# Side-chain replacements in a minibinder against a response regulator receiver domain

The binder covered a patch formed by one target helix, the loop leading into it and neighbouring loops, a surface that mixes nonpolar residues with charged ones. The target was a response regulator receiver domain-containing protein from Friedmanniella, possibly just one domain of it.

Target sequence: MIRVLVADDHPFVRAGVAELLKSAEGVELVGQCADGAEVVQVADALEPDVIVMDVDTPVQSGFEATRQLMSRHPDLRVIILSVSVVTGGGPAMAARAGAVGYILKGQPAHLLEAVRAVAAGGTAWPPTFTPPTNEAEPGR

Starting binder, 71 residues: SKEERRERLFEIFVESYKIESKKFKDFSPSEIKKKVIKYAIIYLPLQGFDPEVKEDLIFALKRFLELLARQ

In silico complex, binder last:
């Protein structure tokens, strides 16, 4: 049973992702939070296996929340979820923040596969993206 | 259960509007409405484009738009 936390500040996106995960076999939605600032505290309390982190916000991104999560929980698996396909650097920014996957919201089969893959110790990057090798920051 | 889904989706429309209005205080009501609809459209692929979910989403959207029009 893969324990998943969803962090998204958009009620429709949060509801849609949560419902997708609740319908999936072998996946348990253990919590939801609307605010990237609260996700660190919720992760501390729930100790999820995987966090699905939405970064499609106007002001700041789940990238900063991911960086904070990784500094506190180096073994946590974070998948960045984005509705925006435009503007390069999204996957690279996710990798730099310590995420292990980057998925577009319009592809729900990819999200479930990504959750399962990263929970098993793998990654979930777009086919055209080659993540950088570990730089000093991952601390693993 | 259709009635429950429609009510839940309507409540999400209302919540989305309140949150986006607080977040983007410089946006007009029409602009906030458009943002909410954009996020609601993203909900469909997350549900696998289920036709019954689409029907219920459209029903809830119409109710939401009627609510806004009275304001």
């Amino acid at each position: 049973m893969i324990r998943v936390l969803v962090a998204d500040d958009h009620p429709f996106v949060r509801a849609g992702v949560a419902e997708l995960l609740k319908s999936a076999e072998g996946v348990e939605l253990v919590g939801q939070c609307a605010d990237g600032a609260e996700v660190v505290q919720v992760a501390d309390a729930l100790e999820p296996d995987v966090i699905v982190m939405d970064v499609d916000t106007p002001v700041q991104s789940g990238f900063e929340a991911t960086r904070q999560l990784m500094s506190r929980h180096p073994d946590l698996r974070v998948i960045i979820l984005s509705v925006s396909v435009v503007t390069g650097g999204g996957p690279a920014m996710a990798a730099r923040a310590g995420a292990v996957g980057y998925i577009l919201k319009g592809q729900p089969a990819h999200l479930l596969e990504a959750v399962r893959a990263v929970a098993a110790g793998g990654t979930a990057w777009p086919p055209t993206f080659t993540p950088p090798t570990n730089e000093a920051e991952p601390g693993r | 259960s259709k009635e429950e889904r429609r009510e839940r989706l309507f409540e999400i429309f209302v919540e989305s509007y309140k949150i986006e209005s607080k977040k983007f205080k410089d946006f007009s009501p029409s602009e906030i409405k458009k943002k909410v609809i954009k996020y609601a459209i993203i909900y469909l692929p997350l549900q696998g484009f289920d036709p019954e979910v689409k029907e219920d989403l459209i029903f809830a959207l119409k109710r939401f738009l009627e609510l806004l029009a009275r304001q």

All structures and binding effects described here were predicted by computation, not measured in experiments.

At the start, binder helix 1 lay over target Pro11 and Phe12 and formed salt bridges with target Asp9, Arg14 and Glu19. Helix 2 crossed target Gly16 and reached target Lys105, while helix 3 also touched target Phe12.

Each round altered the best design so far, called the template, and was compared with it. Residues belong to the binder unless marked as the target's.

## Round 1: Leu9 to Phe, Ser16 to Phe, Phe24 to Val

This variant ranked far lower and was dropped. It could not be placed reliably on the target. In helix 1, Ser16 had rested against target Pro11 and Leu9 had grazed target Phe12, while loop residue Phe24 had no lasting contact. A ring at position 16 may have crowded the interface.

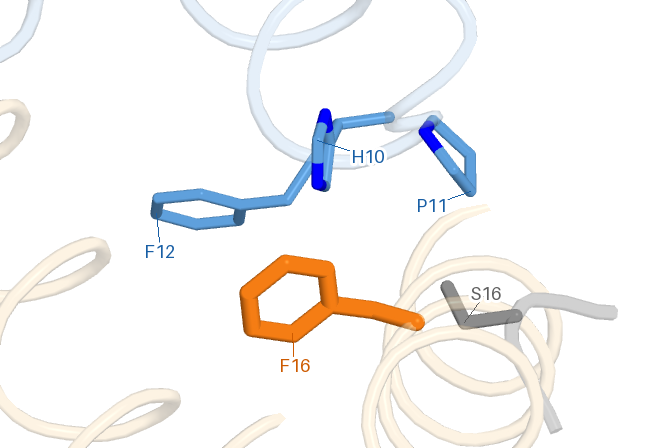
Ser16 to Phe beside target His10, Pro11 and Phe12, with the old side chain gray, the new one orange and target residues blue. The close-ups each come from a single predicted structure, whose polar contacts are dashed; the description keeps to bonds found in a majority of the models.

## Round 2: Ile19 to Val, Tyr39 to Gln

Predicted affinity increased, and both replacements entered the template. In helix 2, Gln39 lost tyrosine's hydrogen bond to target His10 but still lay against it and also reached target Phe12. The shorter Val19 in helix 1 eased away from target Pro11. Smaller side chains perhaps let the helices settle better.

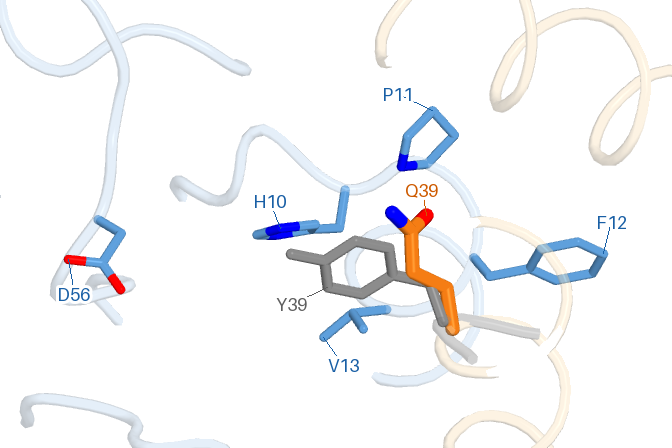
Tyr39 to Gln near target His10, Phe12 and Val13.

## Round 3: Glu15 to Met, Leu46 to Trp

The pair was predicted to be strongly deleterious and was not kept. Trp46 in helix 2 reached further, to target Leu20, Leu81 and Leu111. However, Met15 in helix 1 gave up the salt bridge to target Arg14, and Tyr43 and Gln47 lost their hydrogen bonds to the target. Extra nonpolar contact apparently could not repay those polar losses.

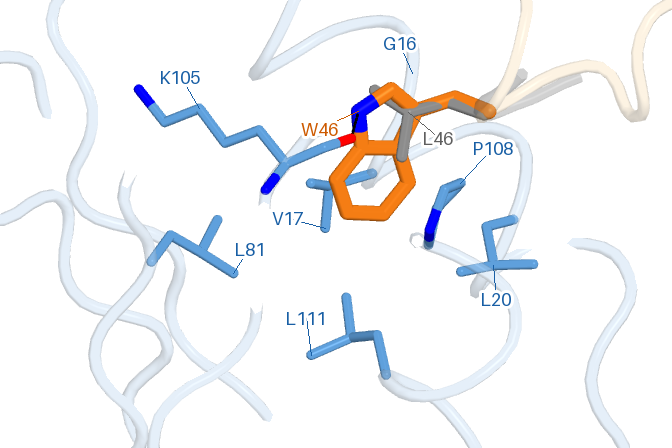
Leu46 to Trp among target Val17, Leu20, Leu81 and Leu111.

## Round 4: Phe13 to Leu, Ala40 to Asp

Predicted affinity decreased sharply, so the template stood. Phe13 in helix 1 and Ala40 in helix 2 had both pressed against target Phe12, and the variant had no dependable binding mode. Burying a carboxylate beside that ring would probably be costly, and leucine may have covered it less well.

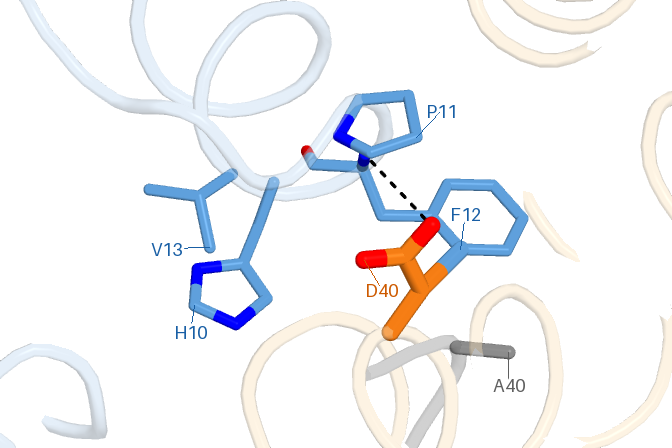
Ala40 to Asp near target Phe12 and Val13.

## Round 5: Ser16 to Tyr, Gln47 to Lys

The design ranked far lower and was discarded. Its position on the target was uncertain. Tyrosine may have been too large for serine's place against target Pro11, although the change also removed Gln47 in helix 2, which had hydrogen-bonded to the backbone of target Gly16.

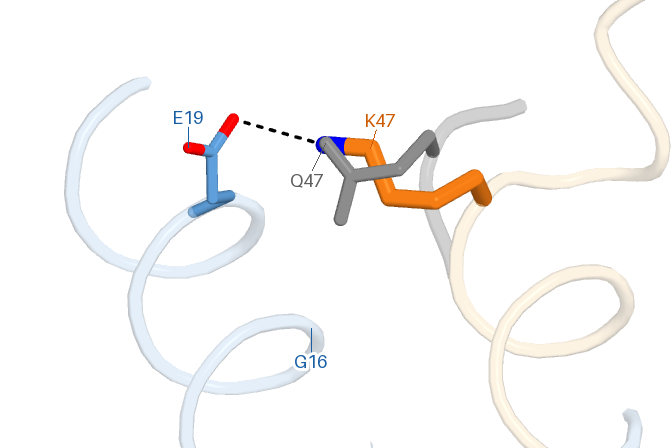
Gln47 to Lys beside target Gly16 and Glu19.

## Round 6: Tyr43 to Phe, Leu46 to Ile

These helix 2 replacements were predicted to be highly deleterious, and neither was retained. Lacking the hydroxyl, Phe43 lost the hydrogen bond to target Glu19 and shifted toward target Val13 and Lys105. Ile46 left target Val13 and Val17 for target Leu20 and Pro108. The hydroxyl and leucine's shape may both have helped seat the helix.

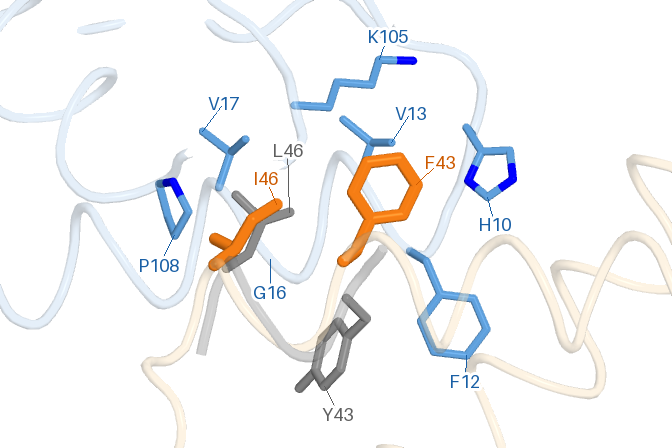
Tyr43 to Phe and Leu46 to Ile near target Phe12, Gly16 and Lys105.

## Round 7: Ile12 to Leu, Pro45 to Gln

This variant ranked higher and became the template. Leu12 in helix 1 kept contact with target Pro11 and Phe12 and added target Ala15. Gln45 met target Pro108 where proline had met target Gly106. Wider nonpolar coverage or a more regular helix 2 without proline could explain the gain.

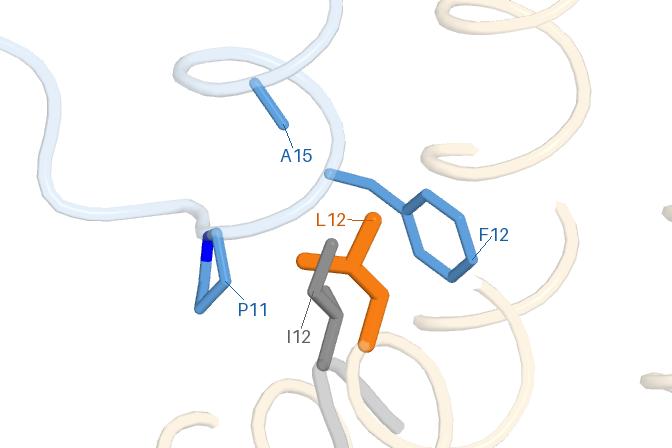
Ile12 to Leu beside target Pro11, Phe12 and Ala15.

## Round 8: Leu12 to Ser, Lys23 to Arg, Leu46 to Arg

A large decrease in predicted affinity ruled this set out. No convincing complex emerged. Both leucines had covered nonpolar target surface, which probably suited neither small, polar serine nor charged arginine. Whether Arg23 in helix 1 could preserve lysine's salt bridge to target Asp9 remained unknown.

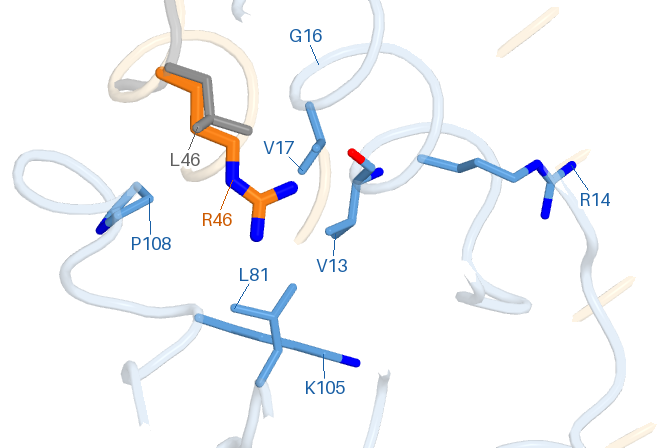
Leu46 to Arg, laid onto the template's pose, near target Gly16, Val17 and Pro108.

## Round 9: Glu20 to Met, Val36 to Ala, Ile42 to Gly

The combination ranked far below the template and was set aside. Met20 in helix 1 gained contact with target His10, and position 36 still only brushed target Phe12. Gly42 lost isoleucine's hold on target Val13 and Lys105. That loss, with glycine's tendency to loosen a helix, was the likeliest cause.

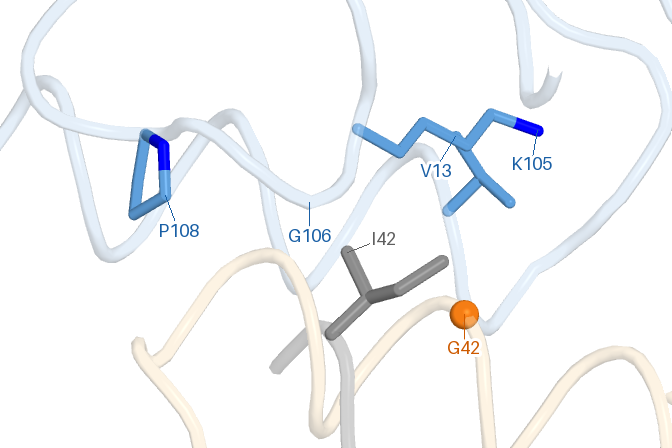
Ile42 to Gly beside target Val13 and Lys105.

## Round 10: Ser16 to Gly, Gln45 to Arg, Arg70 to Ala

Together these were predicted to be about neutral, leaving the template unchanged. Arg45 hydrogen-bonded to the backbone of target Gly106, and Glu20 to target His10. Gly16 skimmed the target, while position 70 in helix 3 made no lasting contact. The added bonds brought no evident net advantage.

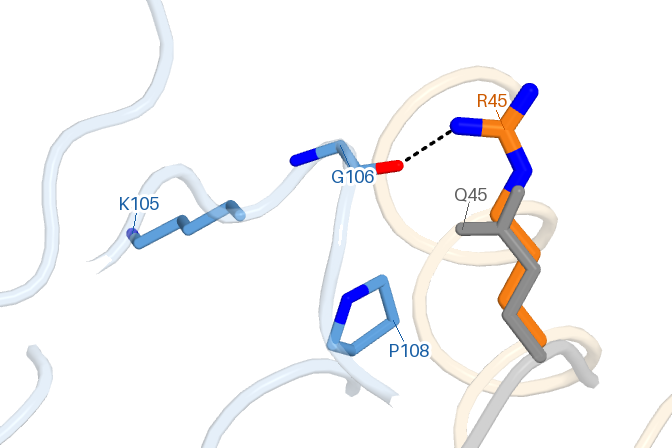
Gln45 to Arg near target Lys105, Gly106 and Pro108.

## Round 11: Ser16 to Trp, Leu46 to Thr

Predicted affinity decreased steeply, and the pair was dropped. As with the earlier aromatic residues at position 16, no reliable placement was found, suggesting little room beside target Pro11. Threonine may also have been too short and polar to replace leucine against target Val17 and Pro108.

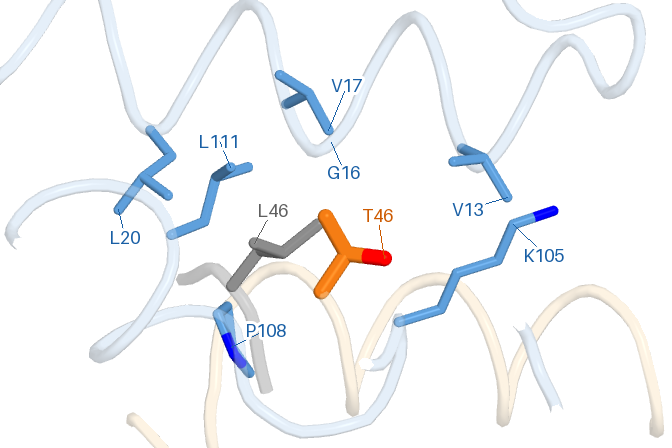
Leu46 to Thr near target Gly16, Val17 and Pro108.

## Round 12: Lys54 to Arg, Glu66 to Ala

The variant ranked about level with the template and was not adopted. Neither helix 3 position engaged the target steadily before or after, which probably explained the tolerance.

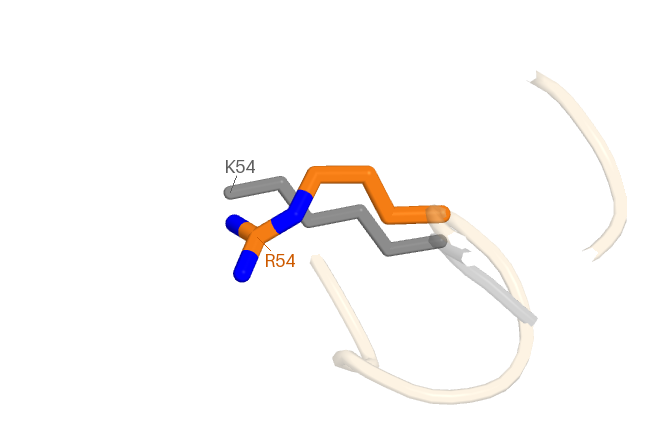
Lys54 to Arg, with no target residue close enough to draw.

## Round 13: Ser16 to Gly, Asp26 to Gly, Gln47 to Lys

This set was predicted to be beneficial, and all three were carried forward. Lys47 exchanged glutamine's hydrogen bond to the backbone of target Gly16 for a salt bridge with target Glu19. Binder Gly16 lightly touched target Pro11, and loop position 26 had no stable contact. The new charge pair was a plausible contributor, though never tested alone. Its presence here also pointed toward Tyr16 as the problem in round 5.

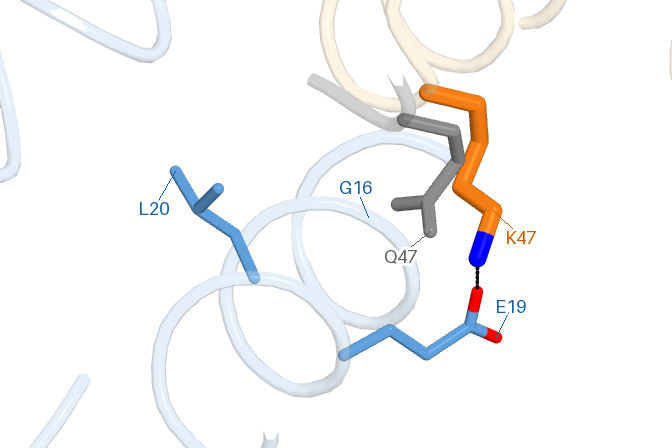
Gln47 to Lys beside target Gly16, Glu19 and Leu20.

## Round 14: Leu9 to Ile, Tyr43 to Phe, Leu46 to Met

The result ranked far lower, and the template stayed. No trustworthy binding mode was obtained. Leu9 had only grazed target Phe12, so suspicion fell, as in round 6, on losing the hydroxyl that bonded target Glu19 and the leucine against target Val17.

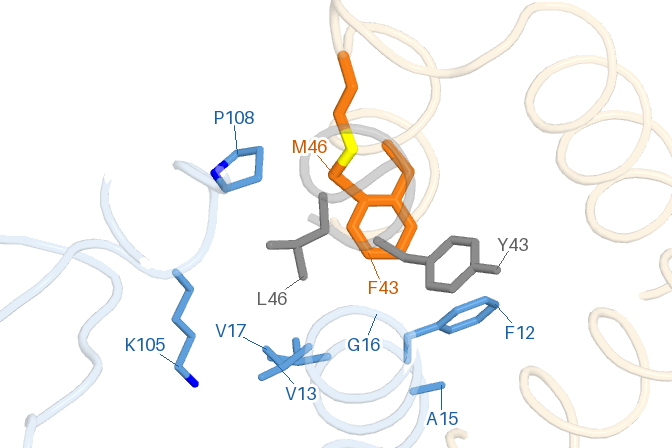
Leu46 to Met and Tyr43 to Phe, laid onto the template's pose, near target Phe12, Gly16 and Val17.

## Round 15: Leu12 to Val, Leu46 to Pro

Predicted to be severely deleterious, this pair was rejected. The modelled complex was uncertain. Valine may have been too short to span target Pro11, Phe12 and Ala15, while proline, lacking a backbone amide hydrogen, could have distorted helix 2 where it met target Gly16.

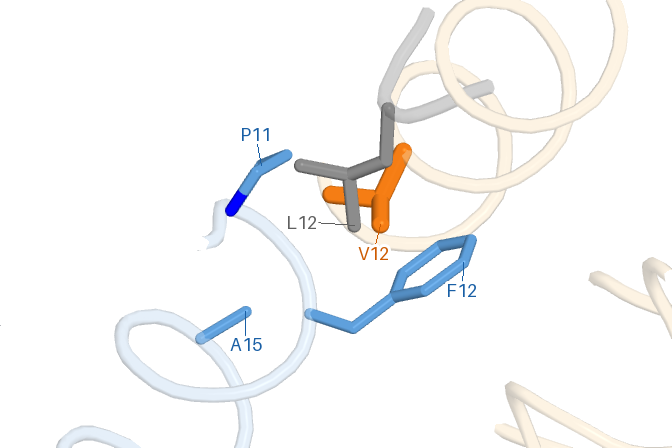
Leu12 to Val beside target Pro11, Phe12 and Ala15.

## Round 16: Glu15 to Asp, Ala40 to Met, Tyr43 to Gln

Predicted affinity decreased greatly, and nothing was kept. Without a credible placement, only the old contacts offered clues. Aspartate might have fallen short of target Arg14, methionine might have crowded target Phe12, and glutamine lacked the ring that had covered target Ala15 and Gly16.

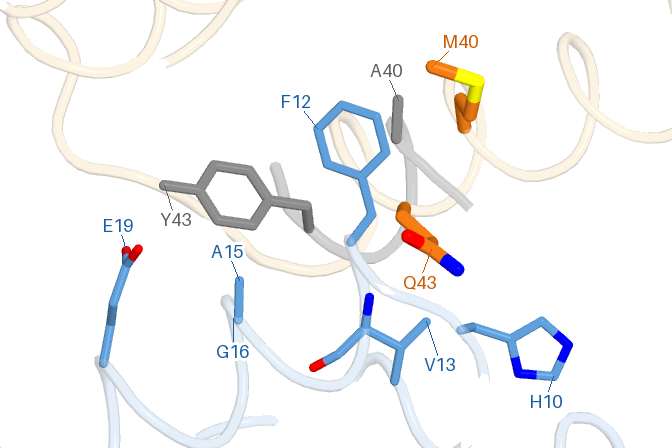
Tyr43 to Gln and Ala40 to Met, laid onto the template's pose, near target Phe12, Gly16 and Glu19.

## Round 17: Leu12 to Ile, Glu15 to Asp, Val19 to Ile

This design ranked much lower and was discarded. Asp15, one carbon shorter than glutamate, lost both the salt bridge to target Arg14 and contact with target Pro11. Ile12 no longer reached target Ala15, while Ile19 still met target Pro11. Reach seemed to matter even with charge conserved.

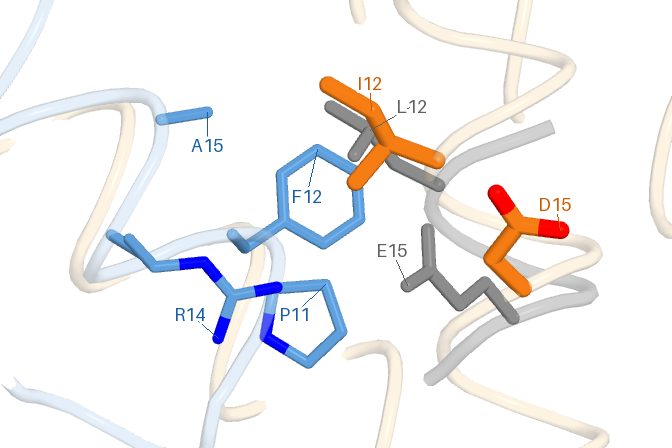
Leu12 to Ile and Glu15 to Asp beside target Pro11, Arg14 and Ala15.

## Round 18: Leu12 to Ala, Glu15 to Phe

The pair was predicted to be strongly deleterious, so the template remained. The variant found no well-defined position on the target. Alanine removed most of the side chain covering target Phe12, and phenylalanine could not form a salt bridge with target Arg14; either loss may have been responsible.

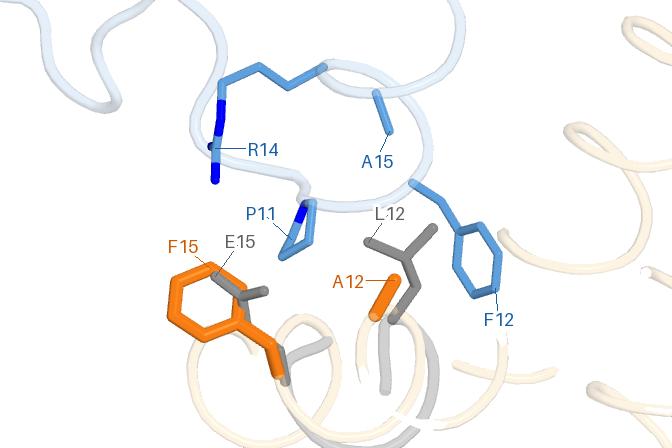
Leu12 to Ala and Glu15 to Phe, laid onto the template's pose, near target Pro11, Phe12 and Arg14.

## The final design and what the target wants

The round 13 design was the best overall, ranking far higher than the start. It carried Ile12 to Leu, Ser16 to Gly, Ile19 to Val, Asp26 to Gly, Tyr39 to Gln, Pro45 to Gln and Gln47 to Lys, and its interface was predicted with confidence.

Final binder: SKEERRERLFELFVEGYKVESKKFKGFSPSEIKKKVIKQAIIYLQLKGFDPEVKEDLIFALKRFLELLARQ

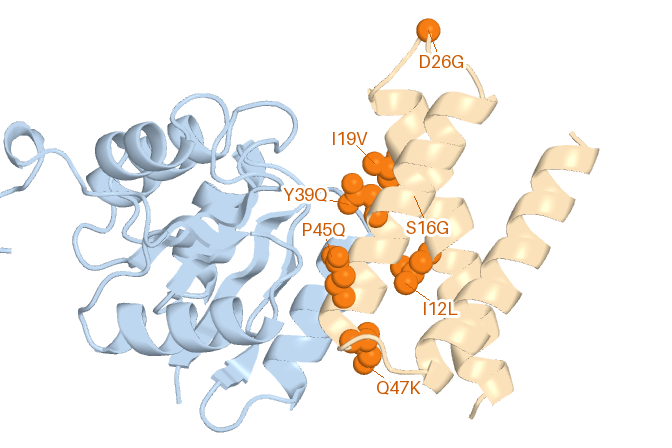
The final complex, with the target pale blue, the binder pale orange and side chains that differ from the start as orange spheres.

The predictions favored a nonpolar enclosure for target Phe12, built from Leu12, Phe13, Val36, Ala40, Tyr43 and Leu57. Alongside it, Val19 covered target Pro11, Gln39 met target His10, and the aliphatic Ile42 and Leu46 covered target Val13 and Val17, respectively. They also favored polar partners with sufficient reach: Glu15 for target Arg14, Lys23 for target Asp9, and Lys47 plus the Tyr43 hydroxyl for target Glu19.

Because replacements always came in groups, individual preferences remained inferences. Within that limit, the predictions favored keeping leucine at 12 and 46, glutamate at 15 and tyrosine at 43, and avoiding aromatic bulk at 16, charge or bulk at 40, and glycine at 42.